# Shaping a minibinder against BclA

The target is a BclA C-terminal domain-containing protein from the Bacillus cereus group.

Target sequence: MQGPQGIQGPQGIQGPTGATGATGSQGPTGDTGPTGAGATGATGATGVSTTATYAFANNTSGTAISVLLGGTNVPLPNNQNIGPGITVSGGNTVFTVANAGNYYIAYTINLTAGLLVSSRITVNGSPLAGTINAPTVATGSFSATIIANLPAGAAVSLQLFGVVAVATLSTATPGATLTIIRLS

Starting binder: DIELTEEEEEIFQEEKEYMKDYVKENGVSFEELEEKANEYIEEMKKEFPDFDSSLFDRVLEYLKEVL

Computed backbone of the complex, before any changes:
């Protein structure tokens, strides 16, 4: 039984309109040039909005994620909507941002099973402070939201970690989500 | 001191048996588990100063006995 395929998320916010082209010269009086109709300046180099750099991905497949002596990156193969400036690798586990900047990063995890497992965001393999959830027994959900400064080329992953566990992602709700938006 | 509900205790008992089997299947020694657990608990205490490691202690005690 397969639920309806998810609708691709809305396209990110259009960047700001480029600067208005220069007003043309005034109309002729003697040798004064005309006020140009100013072709709409070639669409000014499209104002590059940093929020055109975004990624959304989730896991609706109910993946079982095994953790032994460390961390295991959570695959996010579903409902991907990824704009320019972020690339995906590592079997849908690694989201690499091209540009340095301040990024909004949010995740959720919903488990149907798991004991003594924690969650976090890693950046280039290192835990991102403020994104760690402590383990609890029988808890079904983890989340965190942060705005973080990332270097160019930073590899971002959602990770389950601990000592020994198997965590099973829910299929009754999205079992894991990750959102990354460049703010500046 | 973590107090578990009846439902949570049932989950704990089931999951620790799975943990034993998984560790045995992968050939991981108790010493490796203990070392990682100590690192993990230190990390948790830095992040959460009131972190209670008693459930981990229970799991480690069990695994030491059965591995």
């Amino acid at each position: 039984m397969q639920g309806p395929q998810g609708i691709q998320g809305p396209q990110g916010i259009q960047g700001p309109t480029g600067a208005t082209g220069a007003t043309g010269s005034q109309g002729p009086t003697g040798d004064t040039g005309p006020t140009g109709a100013g072709a709409t300046g070639a669409t000014g180099a499209t104002g590059v909005s940093t929020t055109a750099t975004y990624a959304f991905a989730n896991n609706t497949s109910g993946t079982a994620i095994s953790v032994l002596l460390g961390g295991t990156n959570v695959p996010l193969p579903n409902n991907q909507n990824i704009g320019p400036g972020i690339t995906v690798s590592g079997g849908n586990t690694v989201f690499t941002v091209a540009n340095a900047g301040n990024y909004y990063i949010a995740y959720t995890i919903n488990l149907t099973a798991g004991l003594l497992v924690s969650s976090r965001i890693t950046v280039n393999g290192s835990p991102l402070a403020g994104t760690i959830n402590a383990p609890t027994v029988a808890t079904g959900s983890f989340s965190a939201t942060i705005i973080a400064n990332l270097p160019a080329g930073a590899a971002v992953s959602l990770q389950l970690f601990g000592v020994v566990a198997v965590a099973t992602l829910s299929t009754a709700t999205p079992g894991a989500t990750l959102t990354i938006i460049r703010l500046s | 001191d973590i107090e578990l509900t009846e439902e949570e205790e049932e989950i704990f008992q089931e999951e620790k048996e799975y943990m034993k089997d998984y560790v045995k299947e992968n050939g991981v020694s108790f010493e490796e588990l203990e070392e990682k657990a100590n690192e993990y608990i230190e990390e948790m205490k830095k992040e959460f100063p009131d972190f209670d490691s008693s459930l981990f202690d229970r799991v480690l005690e069990y695994l030491k006995e059965v591995l």

Everything said here about structures and binding comes from computational prediction, not measurement.

## Helix 1 and the N-terminus

The first mutant changes the binder's isoleucine 11 to glutamate, tyrosine 18 to methionine and tyrosine 22 to leucine. Predicted binding goes up. Leu22 keeps the tyrosine's contacts with the target's Ser66 and Leu68 but gives up Val164. Met18 only brushes the target's Val166, where the old ring rested, and Glu11 grazes Thr139. Helix 1 apparently manages without these large rings, though no edit can take sole credit. This mutant becomes the reference, the design that new mutants build on and are compared with.

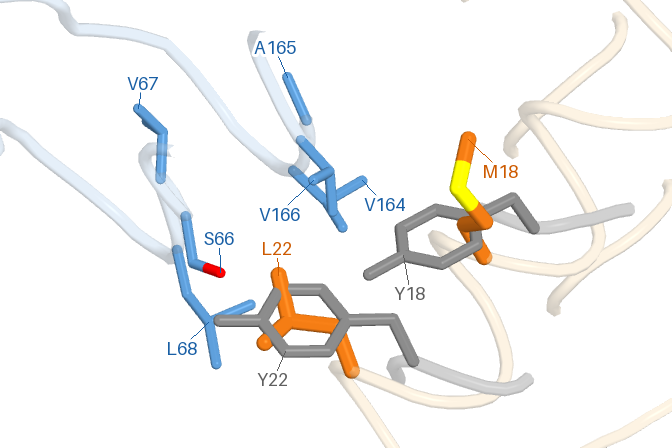
Tyrosine 22 to leucine and tyrosine 18 to methionine, with old side chains in gray, new ones in orange and target residues, including Ser66, Leu68 and Val166, in blue. These views use one predicted model apiece and draw its polar contacts as dashes; only those that persist from model to model count as bonds in the text.

With glutamate 15 to lysine, glutamate 47 to aspartate and phenylalanine 48 to tyrosine, the predicted result is a loss relative to the reference. Lys15 reaches the target's Val166 but cannot accept the hydrogen bond that Glu15 takes from the Gly114 backbone. The shorter Asp47 hardly reaches the target's Ile132. Tyr48 forms a hydrogen bond to that residue's backbone, while losing contact with Asn133.

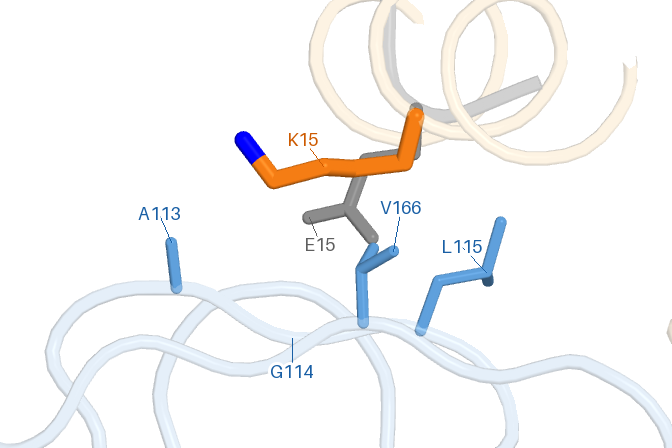
Glutamate 15 to lysine, near the target's Gly114, Leu115 and Val166.

Isoleucine 2 to leucine and glutamate 32 to glutamine have essentially no effect on modelled binding. Leu2 sits against the target's Val137 just as its isomer does, and Gln32 stays at the fringe of Leu69. A salt bridge appears between the binder's Glu43 and the target's Arg120, but the reference stands.

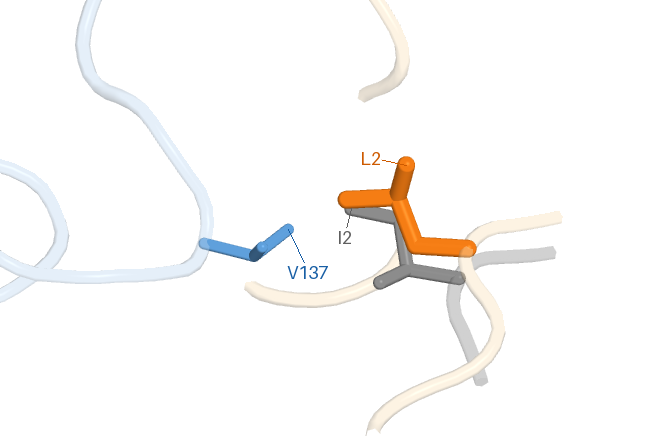
Isoleucine 2 to leucine, beside the target's Val137.

Glutamate 15 to methionine, glutamate 32 to glutamine, glutamate 47 to arginine and tyrosine 62 to lysine together seem to hurt predicted binding badly. Met15 gains the target's Val166 but loses Leu115 and the Gly114 hydrogen bond. Arg47 still meets the target's Ile132, and the binder's Val23 leaves Val164. Position 62 is off the interface, so any harm there would be indirect.

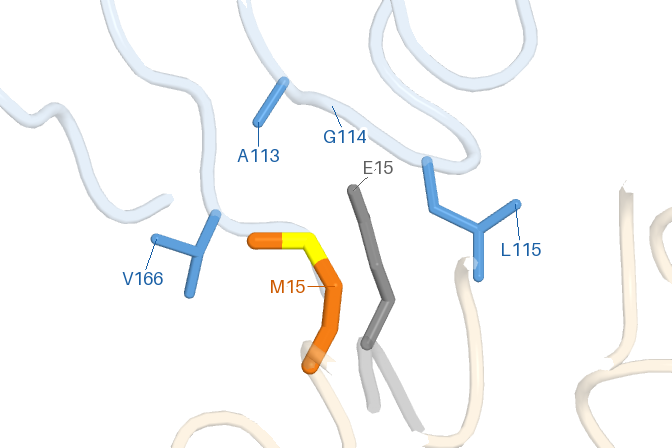
Glutamate 15 to methionine, near the target's Gly114, Leu115 and Val166.

## Helices 2 and 3

The next edits are glutamate 47 to alanine, phenylalanine 51 to leucine and valine 59 to leucine. Predicted binding drops sharply. Alanine is too short to reach the target's Ile132, although Leu51 keeps Pro135 and Leu59 keeps Leu116. Elsewhere, the binder's Glu15, Val23 and Leu55 lose the target's Leu115, Val164 and Val137, respectively. Other contacts form, suggesting that the helices settle differently on the surface.

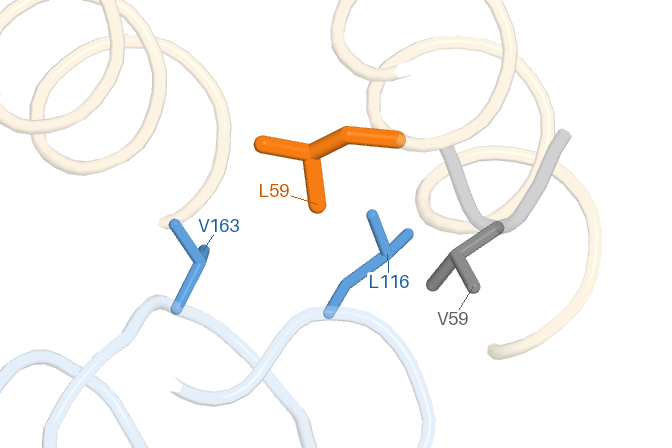
Valine 59 to leucine near the target's Leu116 and Val163, with the old binder laid onto the new pose.

For isoleucine 2 to glutamate with leucine 33 to tyrosine, the computed result falls below the reference. Glu2 lets go of the target's Val137, while Tyr33 presses on Val163 and Val164, which leucine only skims. On helix 1, Phe12 loses the target's Leu115 and Glu15 loses Gly114. The larger ring may improve its own contacts at the expense of those farther away.

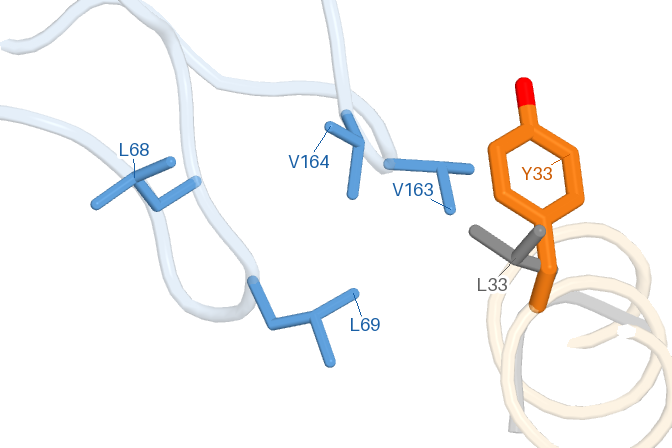
Leucine 33 to tyrosine, near the target's Leu68, Leu69, Val163 and Val164.

Isoleucine 2 to valine, phenylalanine 12 to aspartate, phenylalanine 56 to tyrosine and leucine 63 to valine are predicted to be strongly unfavorable. Asp12 replaces a ring that covers the target's Leu115 with a small charged group, a poor partner for leucine. Tyr56 gains a hydrogen bond to the target's Leu116 backbone but loses Pro135. The shorter Val2 and Val63 both fall out of contact.

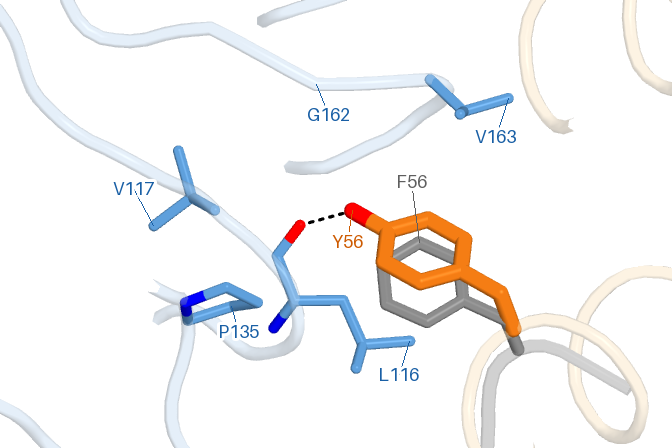
Phenylalanine 56 to tyrosine, near the target's Leu116, Pro135 and Val163.

Glutamate 32 to glutamine with phenylalanine 56 to valine seems to help predicted binding. Gln32 now rests against the target's Leu69, and the binder's Glu43 pairs with Arg120. Val56 keeps the target's Leu116 while giving up Pro135 and Val163. Both the glutamine and the salt bridge have already appeared without a gain, so a better fit of the compact valine is a plausible, unproven explanation. This mutant is the new reference.

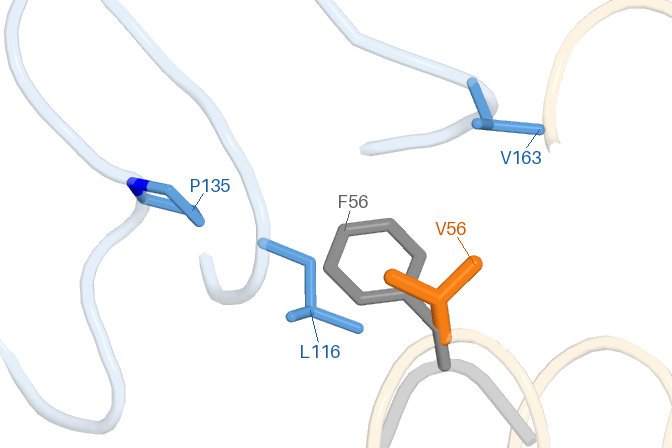
Phenylalanine 56 to valine, near the target's Leu116, Pro135 and Val163.

## Helix 1 and the target's nonpolar surface

With glutamate 15 to leucine, leucine 22 to valine and phenylalanine 48 to tyrosine, predicted binding goes down. Leu15 spreads onto the target's Ala113 and Val166 but cannot hydrogen bond to Gly114. Val22 keeps the leucine's partners. Tyr48 again bonds to the target's Ile132 backbone, this time losing both Asn133 and Ala134. The ring's broad contact with that loop may be worth more than a new hydrogen bond.

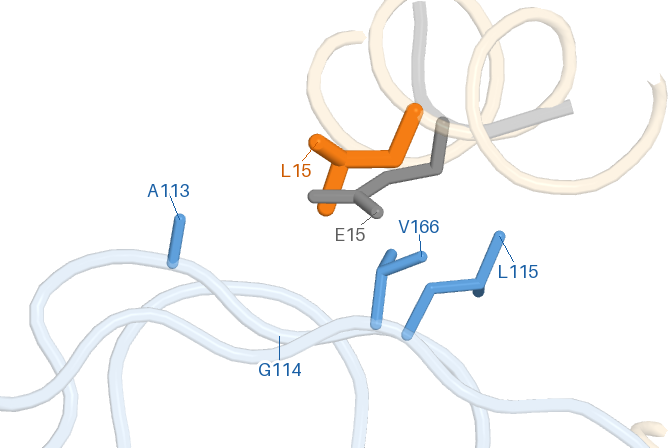
Glutamate 15 to leucine, near the target's Ala113, Gly114, Leu115 and Val166.

Methionine 19 to leucine with alanine 37 to isoleucine gives a large predicted loss. Leu19 meets the target's Ala165 in place of Val164, and Ile37 sits against Val163 as alanine does. The binder's Leu22, Gln32 and Lys36 lose the target's Ser66, Leu69 and Val163, respectively. Branched side chains may fit badly where a flexible methionine and a tiny alanine allow a close approach.

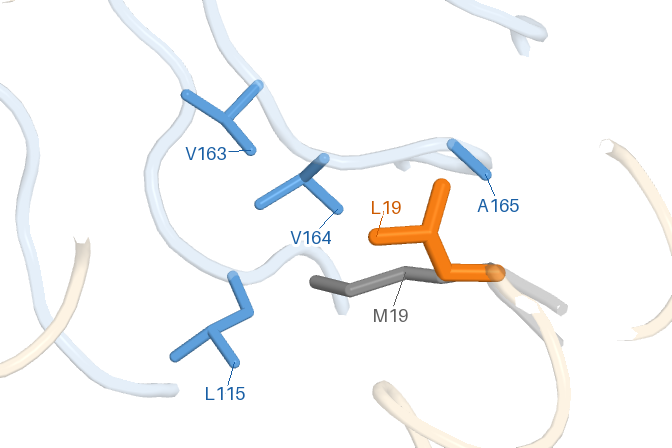
Methionine 19 to leucine, near the target's Leu115, Val164 and Ala165.

Isoleucine 2 to glutamate, glutamate 14 to lysine, methionine 18 to lysine and leucine 63 to methionine come out as favorable in the prediction. Positions 2 and 14 are clear of the target before and after. Lys18 lightly touches the target's Ala113 and Val166, and Met63 skims Val164 as leucine does. The binder's Glu11 gains Val137 and its Leu55 trades Val137 for Leu115, while Glu15 loses its hydrogen bond to the target's Gly114. These shifts do not clearly explain the gain. All four edits carry forward into the reference.

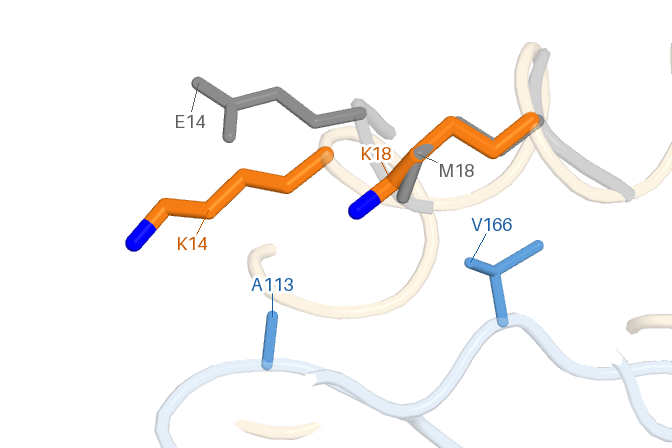
Methionine 18 to lysine and glutamate 14 to lysine, with the target's Ala113 and Val166.

Phenylalanine 12 to aspartate, leucine 22 to methionine, lysine 36 to glutamate and leucine 55 to tyrosine appear to do heavy damage to modelled binding. Met22 extends to the target's Ala165 and Val166, and Glu36 keeps the lysine's partners. However, Asp12 and Tyr55 both withdraw from the target's Leu115, and the binder's Glu8 and Glu11 leave Val137. Both mutants carrying Asp12 fare very poorly, which suggests that Leu115 needs nonpolar cover.

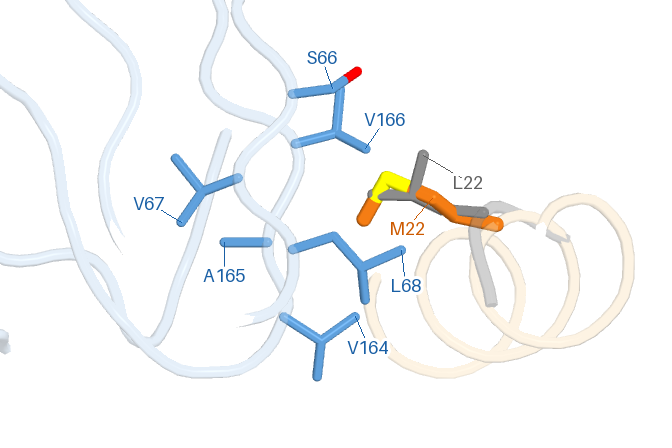
Leucine 22 to methionine, near the target's Ser66, Leu68, Ala165 and Val166.

## Charged positions and the loops

Next come glutamate 15 to aspartate, glutamate 43 to arginine and glutamate 47 to glutamine. Binding is expected to weaken. Arg43 replaces the salt bridge to the target's Arg120 with two positive charges side by side, a likely cost. Asp15 keeps the charge but scarcely reaches the target's Leu115, while Gln47 maintains contact with Ile132.

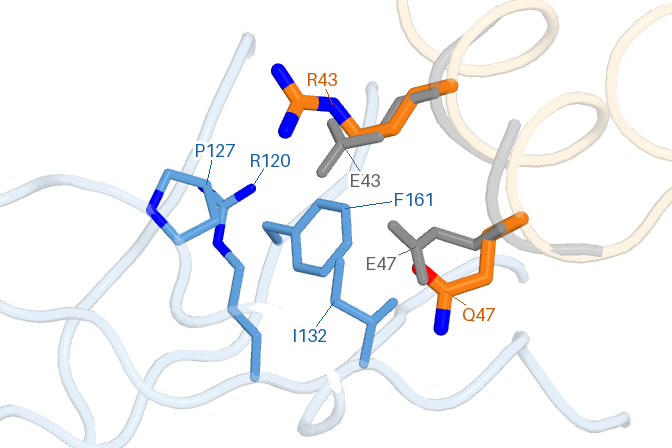
Glutamate 43 to arginine and glutamate 47 to glutamine, near the target's Arg120, Ile132 and Phe161.

For glutamate 11 to arginine, glutamate 15 to isoleucine, valine 23 to leucine and leucine 33 to methionine, predicted binding ends up far below the reference. Arg11 only grazes the target's Val137 and Ala138, where glutamate lies snugly. Ile15 keeps Leu115 and adds Gly114, Leu23 keeps Val164, and Met33 moves from Val164 to Val163. The binder also loses contacts with the target's Ser66 and Leu69, hinting that the new side chains disturb its seating.

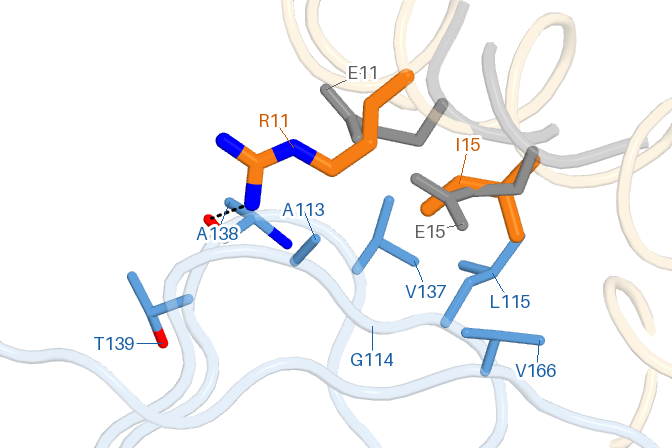
Glutamate 11 to arginine and glutamate 15 to isoleucine, near the target's Gly114, Leu115, Val137 and Ala138.

Aspartate 1 to serine, glutamate 2 to isoleucine, isoleucine 41 to lysine and aspartate 52 to serine leave computed binding about level. None of these positions holds a lasting contact with the target in either form, which probably explains the tolerance. The binder's Lys36 picks up the target's Gly70, and the reference is unchanged.

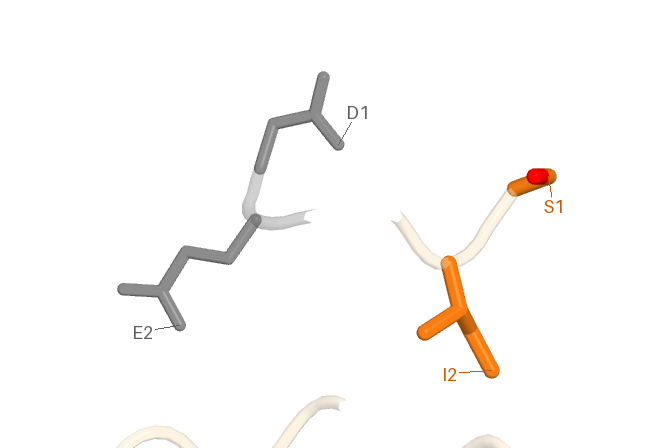
Aspartate 1 to serine and glutamate 2 to isoleucine, with the old binder laid onto the new pose and no target residue close enough to draw.

Phenylalanine 48 to isoleucine with phenylalanine 51 to tyrosine seems to hurt predicted binding. Phe48 spans the target's Ile132, Asn133 and Ala134, whereas Ile48 merely brushes Ala134. Tyr51 leaves the target's Pro135, the kind of ring that aromatic side chains often stack against, and only grazes Leu116. Much of the hold on this target loop is gone.

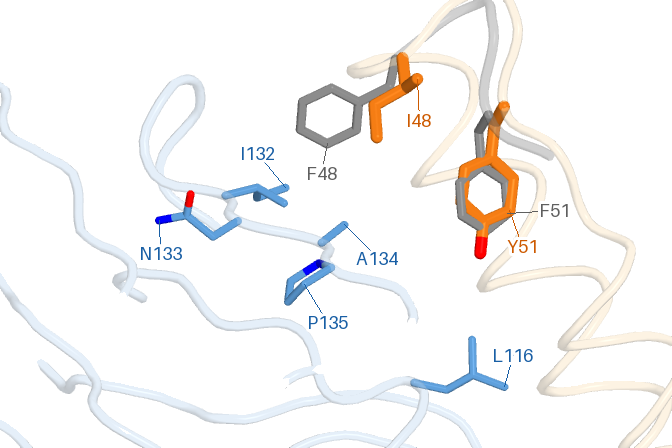
Phenylalanine 48 to isoleucine and phenylalanine 51 to tyrosine, near the target's Ile132, Ala134 and Pro135.

## The whole interface

The best design is the standing reference, which carries Glu2, Glu11, Lys14, Lys18, Leu22, Gln32, Val56 and Met63. It is predicted to bind far better than the starting binder, and its modelled interface is a confident one.

Final binder: DEELTEEEEEEFQKEKEKMKDLVKENGVSFEQLEEKANEYIEEMKKEFPDFDSSLVDRVLEYMKEVL

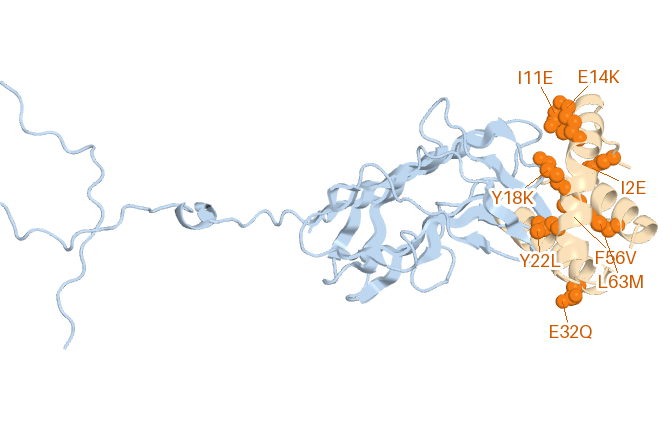
The final complex, with the target in pale blue, the binder in pale orange and side chains that differ from the start as orange spheres.

The predictions favor close-fitting cover for a largely nonpolar target surface, although every mutant combines edits, so preferences at single positions are inferences. The binder's Phe12, Met19 and Leu55 cover the target's Leu115, and its Leu55, Val56 and Val59 gather around Leu116. Compact side chains at 22, 23 and 37 suit the target's Leu68, Val164 and Val163, respectively. Phenylalanines at 48 and 51 are favored along the target's loop from Ile132 to Pro135.

Among the polar residues, glutamates are favored at 11, 15 and 47, where they lie against the target's Val137, Leu115 and Ile132, and at 43, opposite Arg120. The binder's Tyr40, never edited, hydrogen bonds to the target's Ser118 and rests on Phe161 through Val163.

The predictions argue against aspartate at 12, a positive charge at 43, and extra bulk at 33, 37 or 56. They also discourage swapping a well-seated phenylalanine for tyrosine, since no mutant that gains a hydrogen bond this way improves.